# Mutating a minibinder against cysteine desulfurase

The target is cysteine desulfurase from Saccharomycetales.

Target sequence: MVKESQAQVLNLYRTFLRYSNNFENYNFRNYFIRKTKDSFRANRSIEEKDIPEFLLKAQKDLQVLKRQSTISQMYHFDKSVVEKLDHDIYELARRSNS

Starting binder, a 79-residue minibinder: DDKIIKALKSIIKKSKEAIKELKELAKYLIKNSDDPDEALNLAKSDEKEIQQNKKTAKKLIKKILKIDKKKKKKKKKKH

This is the structural model for those sequences.
Amino acid sequence: MVKESQAQVLNLYRTFLRYSNNFENYNFRNYFIRKTKDSFRANRSIEEKDIPEFLLKAQKDLQVLKRQSTISQMYHFDKSVVEKLDHDIYELARRSNS
Amino acid sequence: DDKIIKALKSIIKKSKEAIKELKELAKYLIKNSDDPDEALNLAKSDEKEIQQNKKTAKKLIKKILKIDKKKKKKKKKKH
């Protein structure tokens, strides 16, 4: 039971780190990696009676992190598309006027 | 060109949603963080970038529409 609960905690830790690393913004990425490590270190000695509440809270936080890291990746892609179109339309307008 | 305008309108719509989600993230981080000033500053910086990208997309739509008007005027003069 303790080993199963520890396995669940370890899996959550790995998942939090994965989603944190998906942030394209360096400052958010480092912020969430740091917060993830600090949170799991603070709960290293968590009593077995408190693990279910910790897991419930962590699952809610994980959904927030997953959603926000996905939006970060989508925004970064959209920014690149707008920048490329801005360049391409400028070049097209310049050639048409020539 | 209609495809490019549709893509730019989609990006503008997604940018509005991204700003909304960023504000929800900021509220969550302020409530759940020992360092709410850092979280607020990160959110403000990202919002500025998303707003600028949205502004550029709107400007590009206007540029494409101007180019289309010029093409239509050239066709009328040839007739």

All structures and binding effects described here come from computation, and none has been measured.

## Along the two binder helices

The first mutant, K14H, is a better predicted binder than the starting design. In binder helix 1, K14 lies against target M74 and forms a salt bridge with target D78. Histidine keeps the M74 contact, rests against D78 and hydrogen-bonds to it, so a compact polar ring appears to suit this site. Binder E21 also gains a hydrogen bond to target Q68. This mutant becomes the parent.

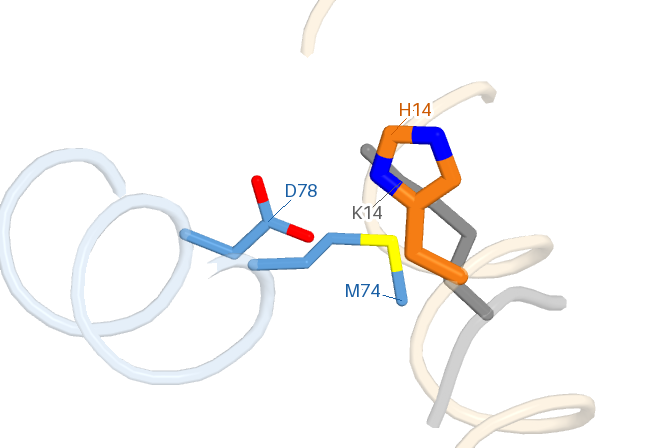
K14H beside target M74 and D78, with the old side chain in gray, the new one in orange and target residues in blue. Dashes in these pictures mark polar contacts in a single prediction; some don't hold up in repeat predictions, and the text doesn't count them.

L42M/N53T/K59R, all in helix 2, is predicted to strengthen binding. Methionine keeps the leucine's contacts with target N27 and F28 and also reaches Y31. Threonine stays against target Y75 and V82, giving up K79 but adding a hydrogen bond to Y75. Arginine forms a salt bridge with target D86, where lysine had no lasting partner. Any of these could contribute, and all three mutations pass into the new parent.

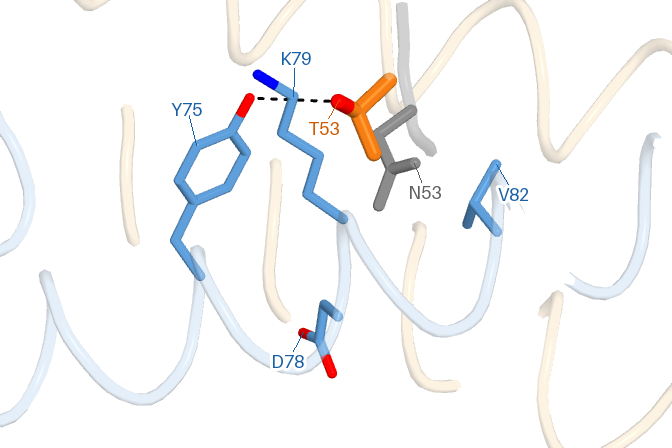
N53T with target Y75, D78, K79 and V82.

## The loop and its surroundings

S33A is predicted to be harmless. In the loop between the binder's helices, serine hydrogen-bonds to target Y31, whereas alanine has no hydroxyl and makes no consistent contact. That bond seems dispensable, but removing it brings no gain, so the parent keeps S33.

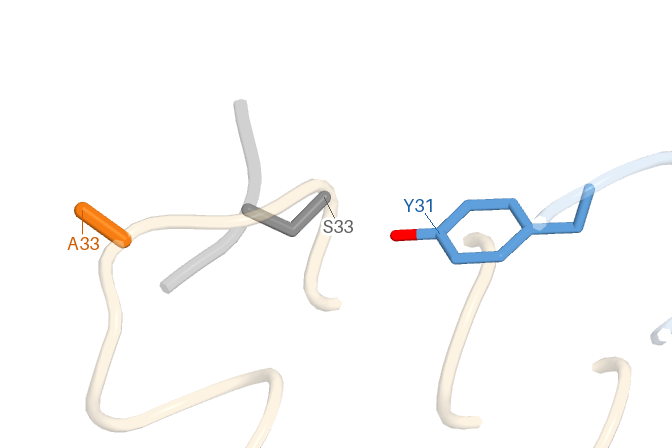
S33A near target Y31.

With E38Q/T56V/K63R in helix 2, the modelled interaction stays about the same. Glutamine loses the glutamate's salt bridge to target R34 and only grazes Y31. Valine, similar in shape to threonine, meets the same target V82 and D86, and arginine replaces lysine against target I89. These sites may be tolerant, or small effects may cancel. The parent is retained.

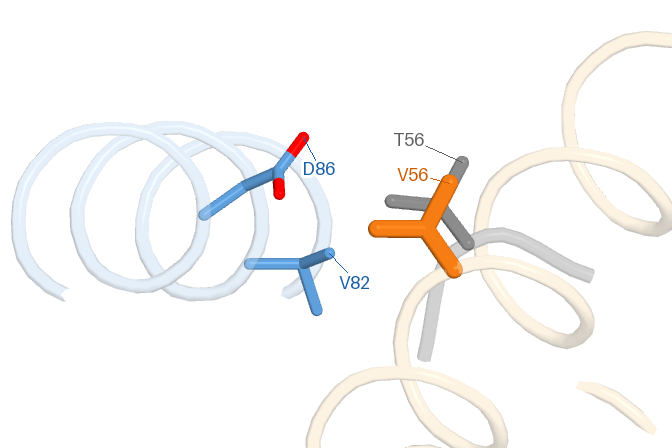
T56V with target V82 and D86.

Y28W leaves predicted binding essentially unchanged. Late in helix 1, the binder's tyrosine lies against target D61 and V64 and hydrogen-bonds to D61. Tryptophan loses that bond but keeps both contacts and extends to target F32. The extra ring surface may offset the lost hydroxyl. The mutation is not adopted here.

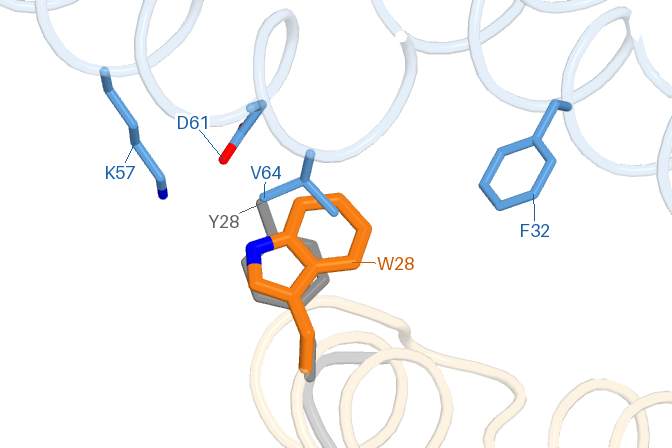
Y28W with target F32, K57, D61 and V64.

Y28W/E38P/E49D is likewise predicted to bind about as well as the parent, which stays in place. Tryptophan again covers target D61 and V64 without the hydrogen bond. Proline removes binder E38's contacts with target Y31 and R34, while aspartate at 49 preserves a backbone hydrogen bond with target Y75. Two mutants have now lost the E38 salt bridge at no net cost, suggesting that it matters little.

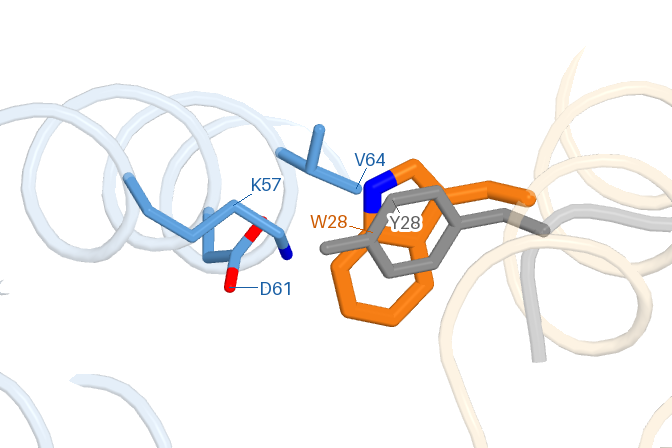
Y28W with target K57, D61 and V64.

## The nonpolar face of helix 1

L8W is a far poorer predicted binder and is discarded. Binder L8 makes a hydrophobic contact with target L85. With tryptophan, the complex cannot be modelled reliably, so there are no new contacts to interpret. One plausible explanation is that the bulky ring does not fit a space suited to leucine.

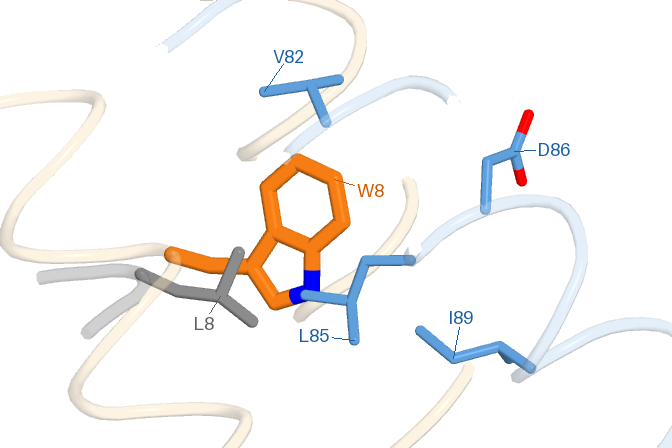
L8W with target V82, L85, D86 and I89.

E21Q/L25Y/I64E is predicted to weaken binding greatly, and is also set aside. Glutamine at 21 stays against target I71 but loses the salt bridge to R67 and the hydrogen bonds to Q68. Tyrosine at 25 keeps target F32 and Q68 but exchanges F28 for F23 and V64. In helix 2, glutamate at 64 scarcely reaches target I89, a natural partner for the original isoleucine. The binder shifts on the target, and the damage cannot be assigned to one mutation.

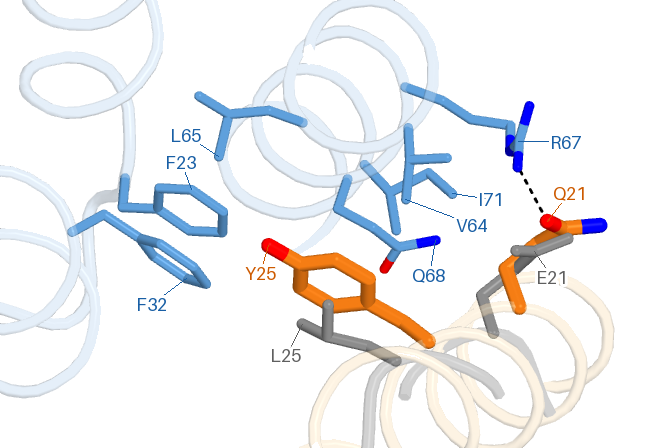
L25Y and E21Q with target F23, F32, V64, L65, R67, Q68 and I71.

## Polar partners across the interface

With M42Q, the modelled interaction gets stronger. Methionine in helix 2 touches target N27, F28 and Y31. Glutamine trades Y31 for N25 and hydrogen-bonds to N27, suggesting that an amide suits this partly polar patch. Nearby, binder D35 gains a salt bridge to target R34 and a backbone hydrogen bond with Y31, although binder D46 loses its hold on target N25 and F28. The gain may therefore reflect this wider rearrangement too. Q42 is carried forward.

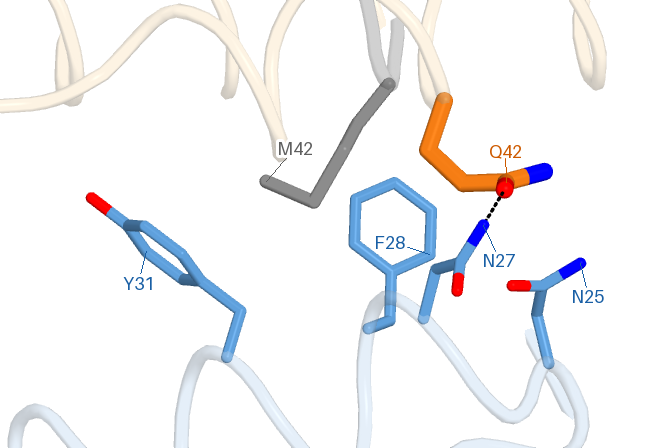
M42Q with target N25, N27, F28 and Y31.

H14M is predicted to be very harmful, so the parent keeps histidine. Methionine still touches target M74 but cannot replace the hydrogen bond to D78. Binder loop residues D34 and D35 also lose polar contacts with the target. Since both lysine and histidine engage D78, position 14 probably needs a group that can satisfy this carboxylate.

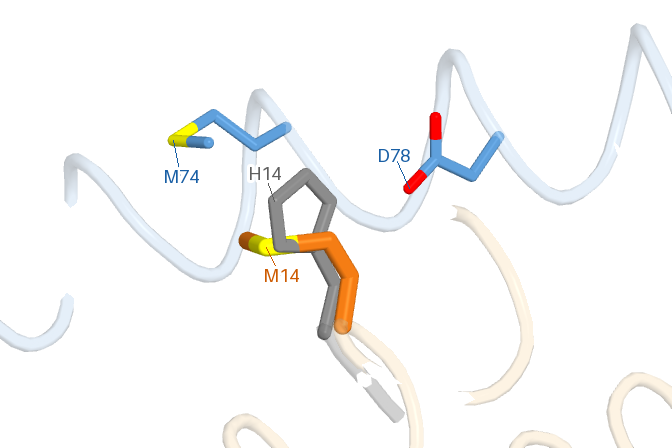
H14M with target M74 and D78.

E21D is predicted to bind much more weakly, and E21 stays. Aspartate keeps the salt bridge to target R67, the backbone hydrogen bond with Q68 and the contact with I71. Shorter by one methylene, however, it loses the other hydrogen bond to Q68 and no longer lies along R67. Reach appears to matter here, since preserving the charge is not enough.

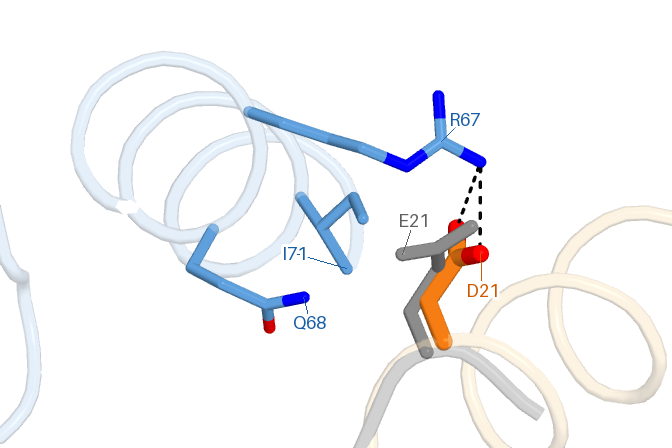
E21D with target R67, Q68 and I71.

## The central patch and the edges

H14R/Y28W/A39G makes no appreciable difference to predicted binding and is not kept. Arginine stays against target M74 and replaces histidine's hydrogen bond to D78 with a salt bridge. Tryptophan contacts target D61 and V64 without tyrosine's hydrogen bond. Glycine removes the methyl group by which A39, in helix 2, meets target F28 and Y31, and binder D35 loses its salt bridge to target R34. Gains and losses may be balancing.

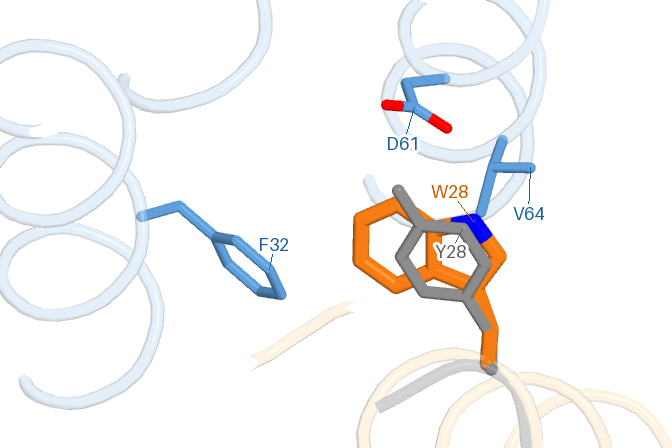
Y28W with target F32, D61 and V64.

D2K/Q42I/D46E is a poorer predicted binder, leaving the parent unchanged. Neither residue at binder position 2 engages the target consistently. Isoleucine at 42 touches target N27 and F28 but cannot hydrogen-bond to N27. The longer glutamate at 46 gains a hydrogen bond to target N25 and a contact with F28, while binder D34 and D35 lose salt bridges. Losing the amide is a reasonable suspect, given M42Q, but this mutant does not isolate it.

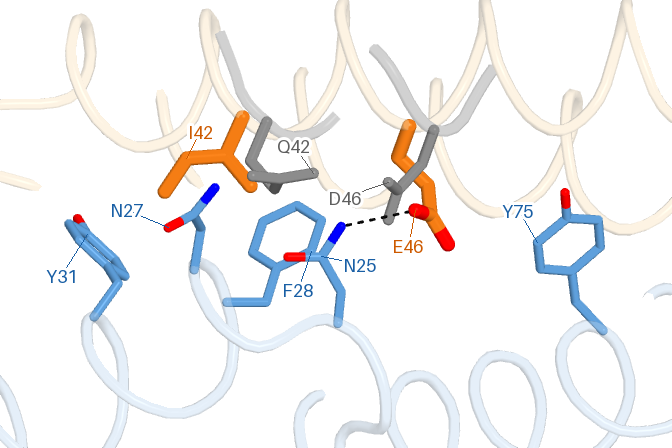
Q42I and D46E with target N25, N27, F28, Y31 and Y75.

H14R/Y28W/I50V is predicted to bind more tightly and becomes the parent. Arginine again pairs with target D78 beside M74, and tryptophan covers target D61 and V64. In helix 2, the smaller valine preserves isoleucine's contact with target Y75. Compared with H14R/Y28W/A39G, this mutant keeps A39 and shortens residue 50. Either difference could matter, and the contacts do not clearly explain the gain.

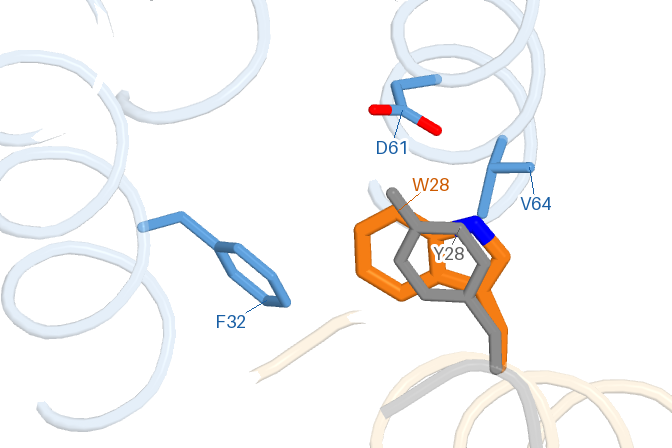
Y28W with target F32, D61 and V64.

K74M is predicted to be harmless. Neither lysine nor methionine at this position, late in binder helix 2, keeps in contact with the target, which probably explains the lack of effect. The parent retains lysine.

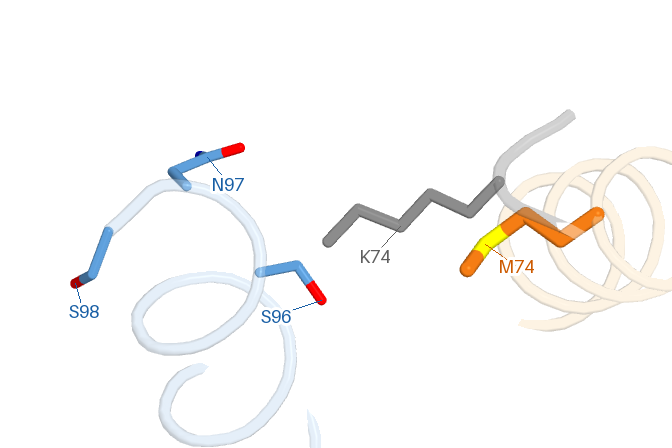
K74M with target S96, N97 and S98.

For E21Q/Q42M/H79S, the modelled interaction gets weaker. Glutamine at 21 hydrogen-bonds to target R67 and Q68 and touches I71, but lacks the charge for a salt bridge. Methionine at 42 regains target Y31 while losing N25 and the hydrogen bond to N27. Binder position 79 has no regular target partner before or after. Reversing M42Q could account for the decline, so the cost of E21Q itself remains uncertain. None of these mutations is kept.

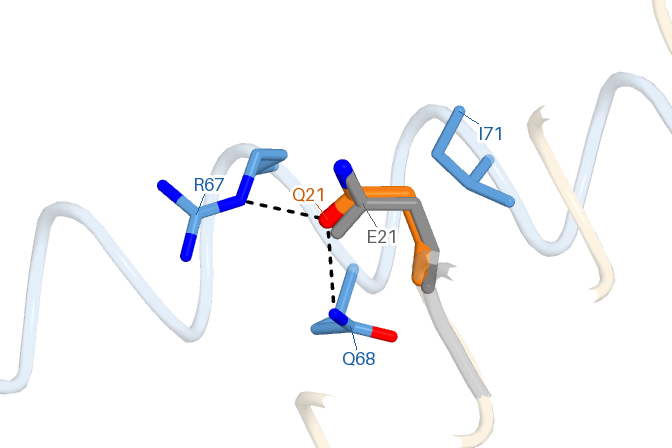
E21Q with target R67, Q68 and I71.

D46V is predicted to weaken binding and is not adopted. In this parent, D46 in helix 2 rests against target Y75 and hydrogen-bonds to it. Valine keeps the contact but cannot make the bond, and binder L22 also loses touch with Y75. A polar side chain seems preferable here, although its partner varies between parents.

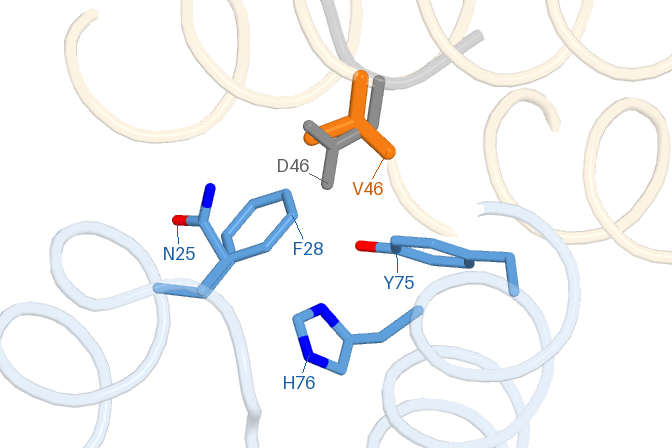
D46V with target N25, F28, Y75 and H76.

## What the target favors

The best design is the parent produced by H14R/Y28W/I50V. Relative to the start it carries K14R/Y28W/L42Q/I50V/N53T/K59R. It is a far better predicted binder, and its interface is modelled with confidence.

Final binder sequence: DDKIIKALKSIIKRSKEAIKELKELAKWLIKNSDDPDEALNQAKSDEKEVQQTKKTAKRLIKKILKIDKKKKKKKKKKH

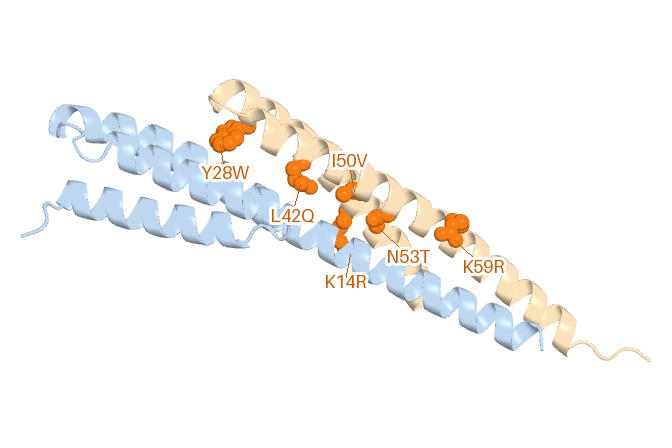
The whole final complex, with the target in pale blue, the binder in pale orange and side chains that differ from the start as orange spheres.

The predictions favor well-placed polar groups among hydrophobic contacts. Binder position 14 needs a hydrogen-bond donor or positive charge facing target D78, with histidine and arginine both serving. Position 21 favors glutamate, long enough to engage both target R67 and Q68. Position 42 favors glutamine beside target N25 and N27, and position 46 prefers aspartate to valine at target Y75.

Binder I4, L8, I11, L60 and I64 supply aliphatic surface to the patch of target V81, V82, L85 and I89, while binder L25 and L29 meet target F28, Y31 and F32. Most of these were never varied alone. Position 28 accepts either tyrosine or tryptophan over target D61 and V64. V50, T53 and the salt bridge from binder R59 to target D86 belong to improved combinations, without individual proof of benefit. Binder positions 33 and 74 tolerate the substitutions tried, as 38 appears to.

The predictions argue most strongly against tryptophan at binder position 8, methionine at 14, a shortened acid at 21 and the combination E21Q/L25Y/I64E. They also disfavor replacing the polar side chains at 42 and 46 with nonpolar ones.